User: What surface of Bacillus cytochrome c does this nanobody cover?

Target: MKLVFKLGIISLLFLAGCGNDQAGNPTDPESLYNKSCVGCHGADLKGASGPAVTNLADKYTEDELQTLIMEGKGMMPGNLLSEAEAQKVSEWLLTK

Starting nanobody: QVQLQESGGGLVQAGGSLRLSCAASGSISGLLTSGWYRQAPGKEREFVAGIRSTGKKYYADSVKGRFTISRDNAKNTVYLQMNSLKPEDTAVYYCAVVVLVPRGSSSSVLGPTMYWGQGTQVTVSS

The predicted pose of the binder on its target:
């Protein structure tokens, strides 16, 4: 029973700098936005050739925004993102 | 690079008709949408009509039933037939396209980019 608490393990638990900051991957909503939306809506979300995409919660539910992204509207093309990707971007945009 | 050349604008009396044309050239193999915007003096530019590469068409409420968008894929040309014109239709009309383009010279990542024509004036007299 005394061998279960080998203090040597505690001394070796120093992990070199693998922070959670590496969690950004190609499936995160900001990266998806930068791939598929930034060309028209701007890196700062304030619009360019397309309108600003801040304050979208005033206009859309998550389901409505996801449908808009999937189908497109007018000049905004649809089918740039998968359904799962569109859901992530919708959730993210609604926080803006 | 994408170049757009509009034509067909001019002066017409209320109730008349005009047909705008927009010929696209350059790197357009990734074209997704073609369409028209307009900007009247003192107003923001507004969407008029669009056509997807699938053939699906969209219209602003203010022009629905009067304007018809169409596309000739062989000529890479989009048309706007404008019937029953009103003085309120007076504006500079801009052709626009959305094209998937690379994000850098060696990138495999494609993203949509919008290109604009120089505009053509449409004036509808009362």
């Amino acid at each position: 029973m005394k061998l279960v608490f080998k203090l040597g393990i505690i001394s070796l638990l120093f992990l070199a700098g693998c922070g959670n900051d590496q969690a950004g991957n190609p499936t995160d909503p900001e990266s998806l936005y930068n791939k598929s939306c930034v060309g028209c809506h701007g890196a700062d979300l304030k619009g360019a050739s397309g309108p600003a995409v801040t304050n979208l919660a005033d206009k859309y539910t998550e389901d409505e925004l996801q449908t808009l992204i999937m189908e497109g509207k007018g000049m905004m093309p649809g089918n740039l993102l998968s359904e799962a990707e569109a859901q992530k971007v919708s959730e993210w945009l609604l926080t803006k | 690079q994408v170049q757009l050349q509009e034509s067909g604008g001019g002066l017409v009396q209320a109730g008349g008709s005009l047909r705008l044309s927009c010929a696209a050239s350059g790197s357009i193999s990734g074209l997704l949408t073609s369409g028209w915007y307009r900007q009247a003096p003192g107003k923001e530019r507004e969407f008029v009509a669009g056509i997807r590469s699938t053939g699906k068409k969209y219209y602003a409420d203010s022009v629905k039933g009067r304007f018809t968008i169409s596309r000739d894929n062989a000529k890479n040309t989009v048309y706007l037939q404008m019937n029953s014109l009103k003085p309120e239709d007076t504006a500079v009309y801009y052709c626009a396209v959305v094209v998937l383009v690379p994000r850098g010279s060696s990138s495999s990542v494609l993203g949509p980019t919008m290109y604009w024509g120089q505009g053509t004036q449409v004036t509808v007299s009362s």

Expert: It covers the target's loop from Gly72 to Leu80, along with Ser49 and helical residues including Lys35, Ser36 and Glu71. Numbering is sequential along each chain, with no antibody scheme. Every structure and every gain, loss or tie described here is computed rather than measured.

User: Each variant alters the parent, the best nanobody so far. What about Leu32 to Phe, Ser34 to Arg and Leu100 to Arg? Leu32 rests on target Pro77, while the others graze target Met75 and Leu80, respectively.

Expert: Predicted affinity falls. No reliable pose emerges, so contacts cannot explain why.

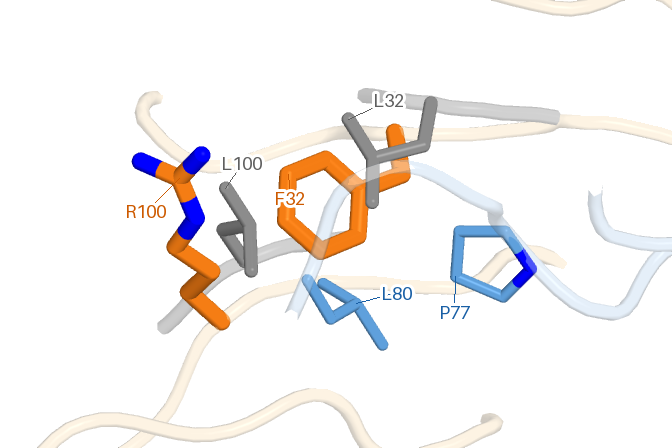
Leu32 to Phe and Leu100 to Arg near target Pro77 and Leu80, with old side chains gray, new ones orange and target residues blue. In every panel, a dashed line is a polar contact in that particular model; a bond that most other predictions lack is treated as absent in the text.

User: And Thr33 to Asp with Ala96 to Gln? Thr33 lies against target Met75, which Ala96 just brushes.

Expert: Predicted affinity falls sharply, and the pose is uncertain. A charge and a longer polar group may suit the greasy methionine poorly.

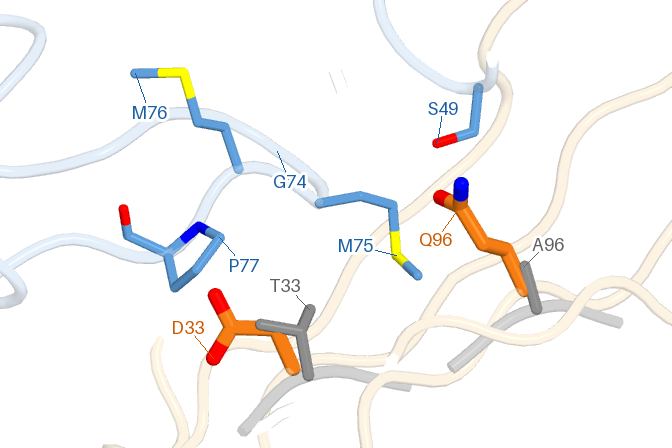
Thr33 to Asp and Ala96 to Gln, overlaid on the parent's pose, near target Met75 and Pro77.

User: What about Ser34 to Met and Tyr58 to Asp? Ser34 skims target Met75, and Tyr58 leans on target Gly74.

Expert: Predicted affinity rises, making this the parent. Met34 remains peripheral, while Asp58 keeps the Gly74 contact and adds a hydrogen bond to its backbone. Binder Thr33 gains a bond to the backbone of target Met75, though Arg52 loses one to target Met76. The new bonds may explain the gain, but neither substitution is tested alone.

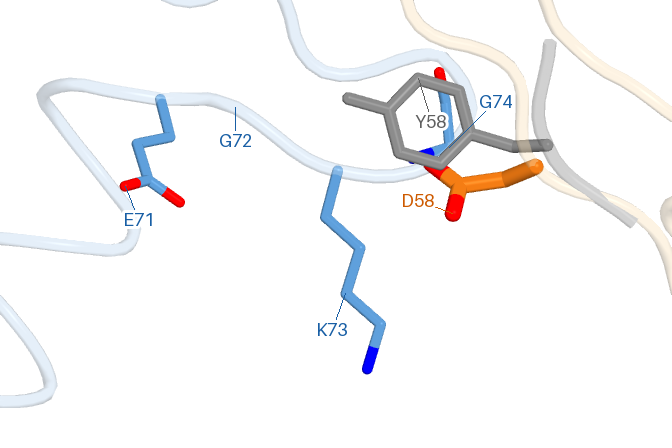
Tyr58 to Asp beside target Lys73 and Gly74.

User: Thr33 now bonds to target Met75. Arg52 bonds to the backbone of target Glu71 and Gly74 and touches Gly72 and Lys73. What of Thr33 to Glu with Arg52 to Leu?

Expert: This variant is much less likely to bind, by the model. Glu33 touches target Met75 and Pro77 without the bond, and Leu52 makes no lasting contact. Losing backbone bonds at both positions may contribute.

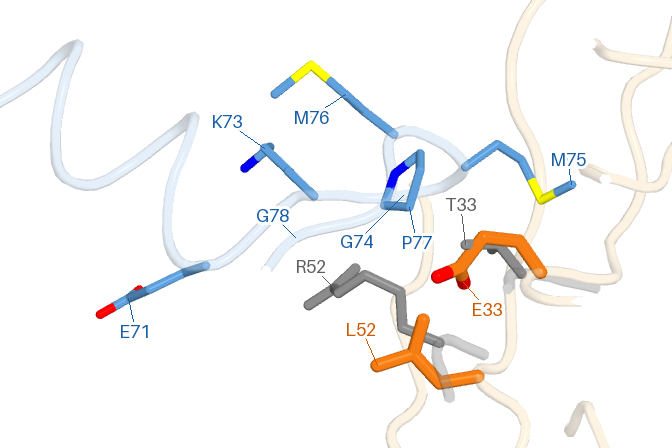
Arg52 to Leu and Thr33 to Glu along the target's Glu71 to Gly78 stretch.

User: And Arg52 to Ala, Arg103 to Val and Ser107 to Pro? Arg52 holds the target loop, Arg103 brushes target Asn34, Lys35, Val38 and Gly39, and Ser107 has no steady partner.

Expert: Predicted affinity is essentially unchanged, and the parent stays. Ala52 and Pro107 make no stable contact, and Val103 grazes target Lys35. Binder Lys56 picks up a bond to the backbone of target Gly72, perhaps compensating. Arg52 appears dispensable in this combination.

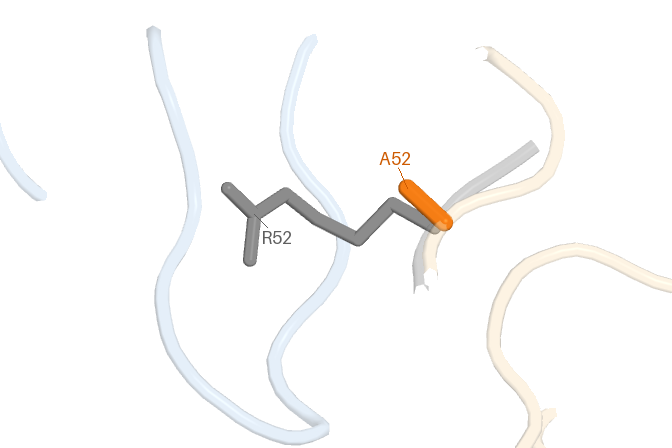
Arg52 to Ala, with the parent overlaid on the variant's pose and no target residue close enough to draw.

User: What about Thr33 to Arg, Arg103 to Tyr and Pro112 to Thr? Thr33 bonds to target Met75, Arg103 skims the Lys35 area, and Pro112 sits against target Ser36 and Leu80.

Expert: Predicted affinity decreases steeply. Arg33 bonds to the backbone of target Gly74 and Met76, Thr112 bonds to that of Ser36, and Tyr103 meets Pro26, Asn34 and Lys35. However, binder Arg52 loses target Glu71, Gly72 and Lys73, so the new bonds may come at the cost of the existing fit.

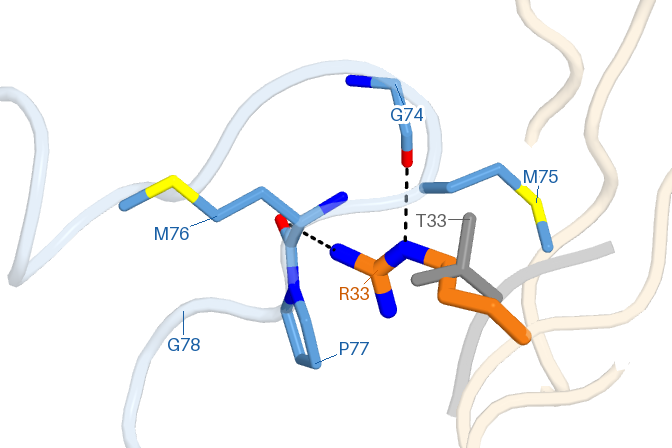
Thr33 to Arg beside target Gly74, Met75, Met76 and Pro77.

User: Gly50 lightly touches target Gly74 and Met75, as Arg103 does Asn34 and Lys35. How do Gly50 to Ile and Arg103 to Phe fare?

Expert: There is a large fall in predicted affinity. Ile50 presses on target Gly74 and Phe103 on Asn34 and Lys35, but binder Phe47 loses both Gly74 and Met75. A side chain at position 50 probably crowds the loop away from the framework.

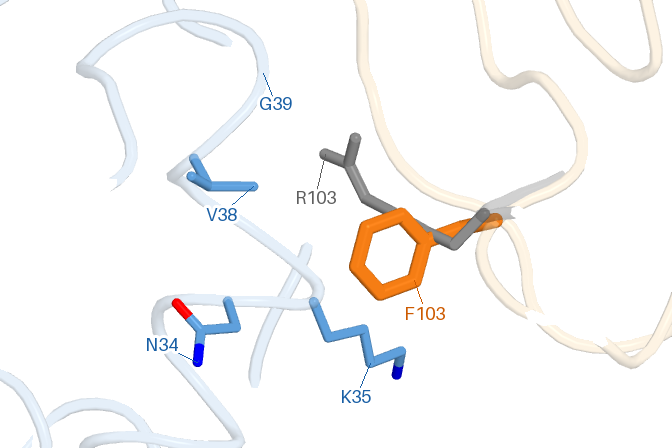
Arg103 to Phe near target Asn34, Lys35, Val38 and Gly39.

User: And Leu32 to Trp, Gly35 to Ser and Val109 to Gly? Leu32 contacts target Pro77, while the others graze target Met75 and Lys35, respectively.

Expert: By the model, this one is far less likely to bind. With no dependable pose, crowding near Pro77 or Met75 is only a guess.

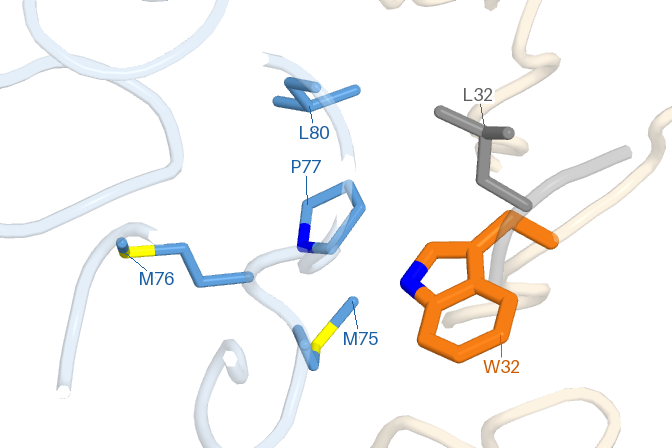
Leu32 to Trp near target Met75, Pro77 and Leu80.

User: What about Arg52 to Thr, Val109 to Ile and Leu110 to Ile? Arg52 bonds to the target loop, and the others brush target Lys35.

Expert: Predicted affinity decreases. None of the new residues keeps a steady contact, though binder Lys56 again bonds to target Gly72. The Ala52 variant loses the same arginine bonds at no cost, so that loss alone cannot explain this.

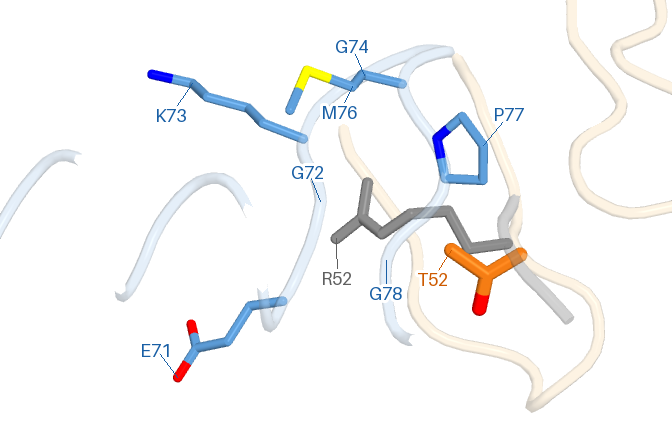
Arg52 to Thr beside the target's Glu71 to Gly78 stretch.

User: Val97 skims target Met75, and Pro112 meets target Ser36 and Leu80. What happens with Val97 to Gly and Pro112 to Glu?

Expert: Predicted affinity falls a long way. Both positions keep their contacts, and binder Lys56 gains a salt bridge to target Glu71, so contacts offer little explanation. Adding glycine and removing proline may loosen the CDR3 loop.

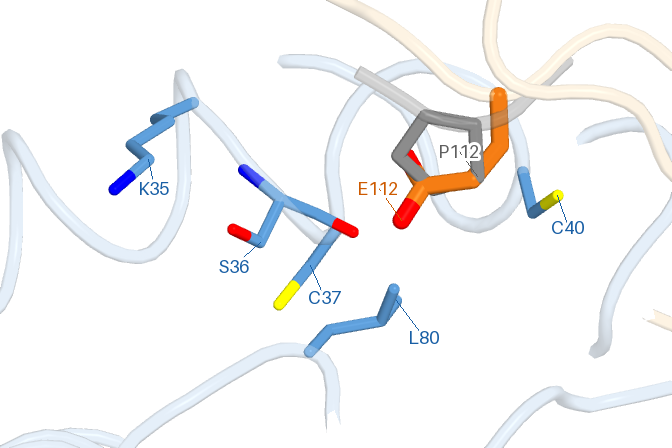
Pro112 to Glu near target Ser36 and Leu80.

User: And Gly50 to Asp, Arg52 to Leu and Asp58 to Thr? Gly50 grazes target Gly74, and the other two bond to its backbone.

Expert: Predicted affinity decreases greatly, with no trustworthy pose. Crowding at position 50 could be compounded by removing the groups that bond to the loop.

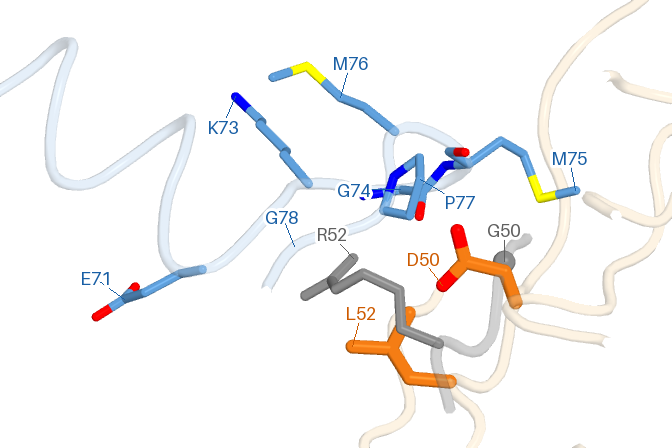
Arg52 to Leu and Gly50 to Asp near target Glu71, Gly74 and Met75.

User: What of Leu32 to Phe, Thr33 to His and Gly50 to Val? The originals touch target Pro77, bond to Met75 and skim Gly74 and Met75, respectively.

Expert: The variant is much less likely to bind, by the model, and its pose shifts. Phe32 loses contact, and His33 touches target Met75 without bonding. Val50 meets target Gly74 and Met75 while binder Phe47 loses Met75, again suggesting too much bulk.

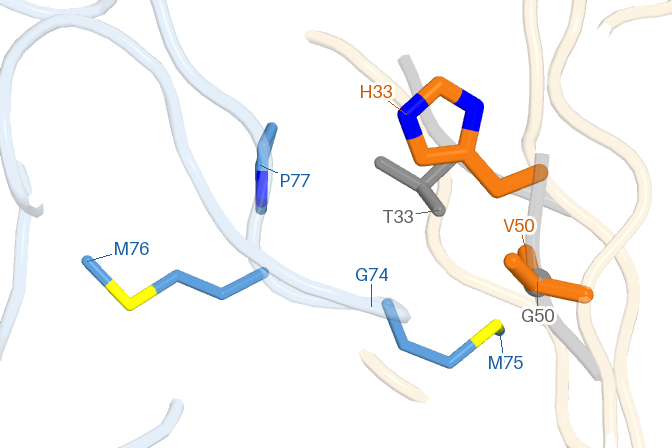
Thr33 to His and Gly50 to Val beside target Gly74, Met75 and Pro77.

User: And Arg52 to Gln, Asp58 to Thr and Pro112 to Met? Arg52 and Asp58 bond to target Gly74, and Pro112 rests on target Ser36 and Leu80.

Expert: Predicted affinity falls heavily. Gln52 bonds to the backbone of target Met76 and Gly78 instead, Thr58 touches Gly74 without bonding, and Met112 trades Ser36 for Pro77. Losing the Gly74 bonds or proline's rigidity may be responsible.

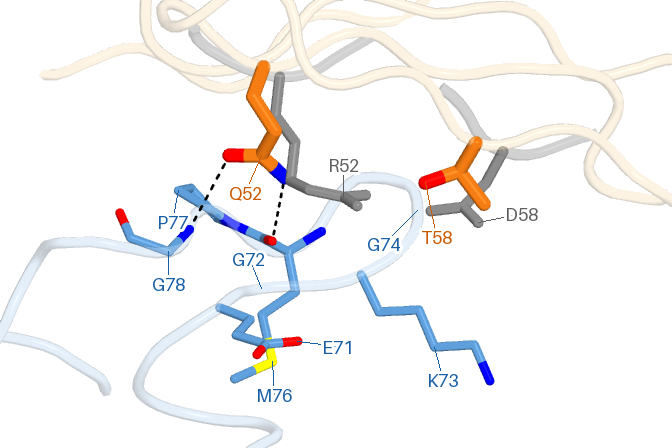
Arg52 to Gln and Asp58 to Thr near target Gly74, Met76 and Gly78.

User: What about Gly50 to Leu, Val97 to Ile and Arg103 to Trp? The first two brush target Met75, and Arg103 the Lys35 area.

Expert: The decrease in predicted affinity is large. Leu50 presses on target Gly74 and Met75, Ile97 stays peripheral, and Trp103 has no lasting partner. The pose moves, costing binder Leu32 its contact, Thr33 its bond and Phe47 its hold on Met75. Leu50 plausibly acts as a wedge.

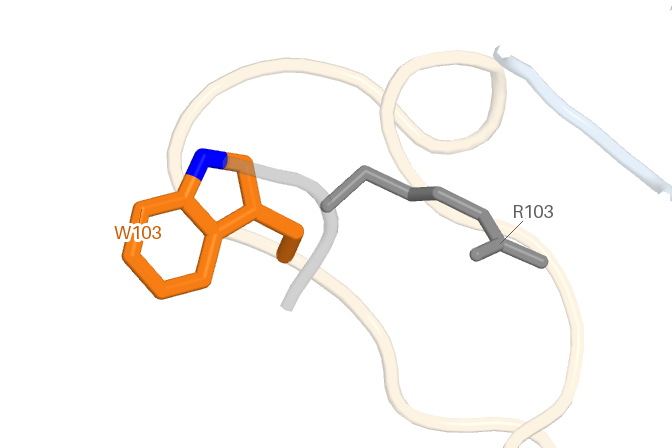
Arg103 to Trp, with the parent overlaid on the variant's pose and no target residue close enough to draw.

User: Leu32 touches target Pro77, and Asp58 bonds to target Gly74. How about Leu32 to Met with Asp58 to Tyr?

Expert: Predicted affinity falls. Met32 reaches target Pro77 and Leu80, and Tyr58 lies against Lys73 and Gly74, but the bonds from binder positions 58 and 33 disappear. Since Met34 is still present, this hints that Asp58 helps, though Met32 clouds the comparison.

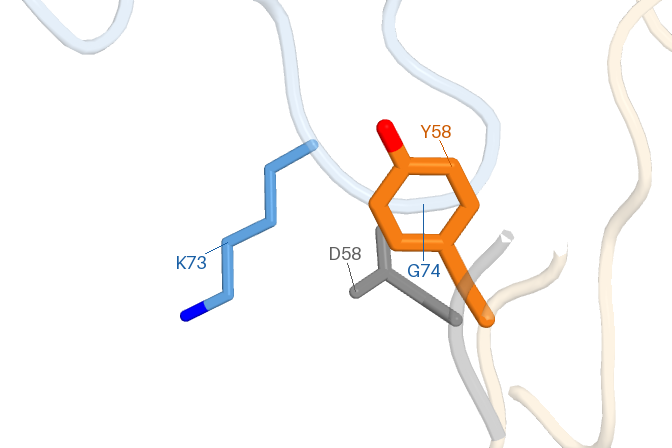
Asp58 to Tyr beside target Lys73 and Gly74.

User: And Gly50 to Glu with Asp58 to Ser, where Gly50 grazes target Gly74 and Met75 and Asp58 bonds to Gly74?

Expert: The model makes binding far less likely and settles on no clear pose. Glutamate probably brings bulk and charge into a tight spot.

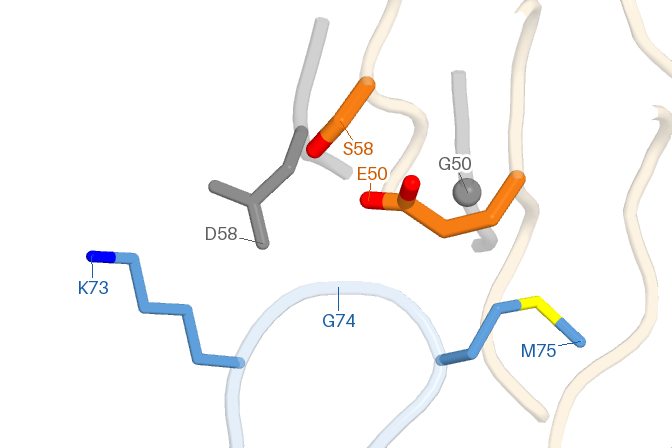
Gly50 to Glu and Asp58 to Ser near target Lys73, Gly74 and Met75.

User: What about Thr33 to Asp, Arg52 to Ile and Pro112 to Ser? Thr33 and Arg52 bond to the target loop, and Pro112 meets target Ser36 and Leu80.

Expert: Predicted affinity decreases sharply, and the pose is unresolved. Several interface positions change together, so their effects cannot be separated.

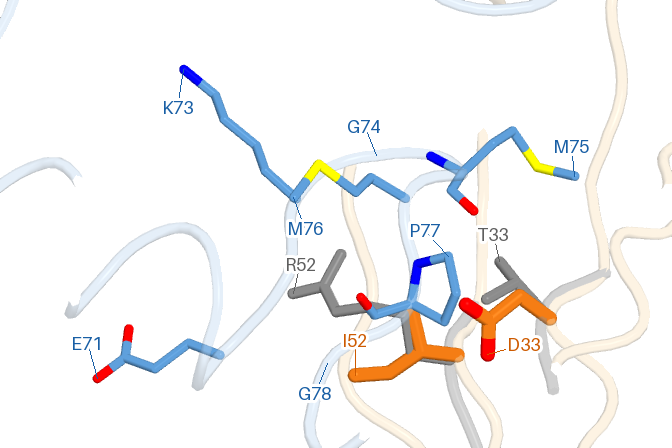
Arg52 to Ile and Thr33 to Asp, overlaid on the parent's pose, near target Glu71, Gly74 and Met75.

User: And Lys56 to Arg, Val99 to Ala and Leu100 to Arg? Only Leu100 has any steady contact, lightly touching target Leu80.

Expert: Predicted affinity increases, and this becomes the parent. Arg56 and Ala99 make no lasting contact and Arg100 only grazes Leu80, so contacts do not explain the gain.

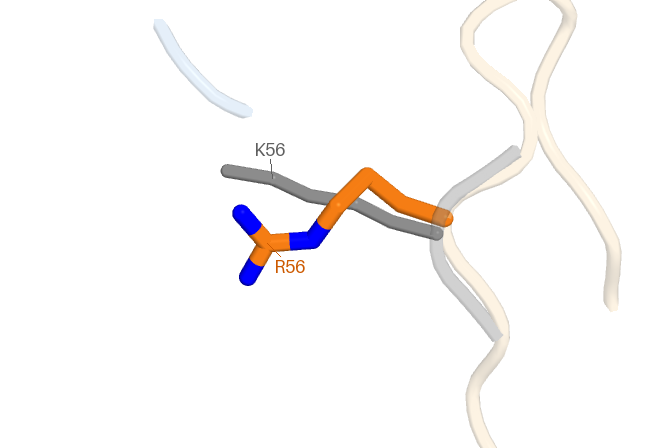
Lys56 to Arg, with no target residue close enough to draw.

User: Which design is best overall?

Expert: That last variant, which carries Ser34 to Met, Lys56 to Arg, Tyr58 to Asp, Val99 to Ala and Leu100 to Arg. It is much more likely to bind than the start, by the model, with moderate confidence in its interface.

Final nanobody: QVQLQESGGGLVQAGGSLRLSCAASGSISGLLTMGWYRQAPGKEREFVAGIRSTGRKDYADSVKGRFTISRDNAKNTVYLQMNSLKPEDTAVYYCAVVARVPRGSSSSVLGPTMYWGQGTQVTVSS

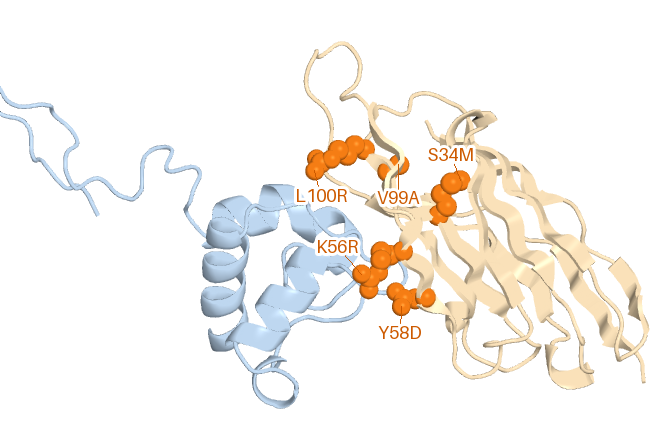
The whole final complex, with the target pale blue, the binder pale orange and side chains that differ from the start as orange spheres.

User: So what does this target want from a binder?

Expert: The predictions favor a nonpolar cradle for target Met75, formed by binder Tyr37, Phe47, Val98 and Met114, with Leu32 on target Pro77 and rigid Pro112 against target Ser36 and Leu80. They also favor polar side chains that bond to the target's backbone: Thr33 to Met75, Asp58 to Gly74, and Arg52 to Glu71 and Gly74, although one combination does without Arg52 at no cost.

They disfavor any tested side chain in place of binder Gly50, bulk or charge at 33, aromatic rings at 32 and replacing Pro112. Substitutions always come in groups here, so these are patterns across variants. Extra contacts alone are a poor guide, especially when they displace the nanobody from the target's Gly74 and Met75.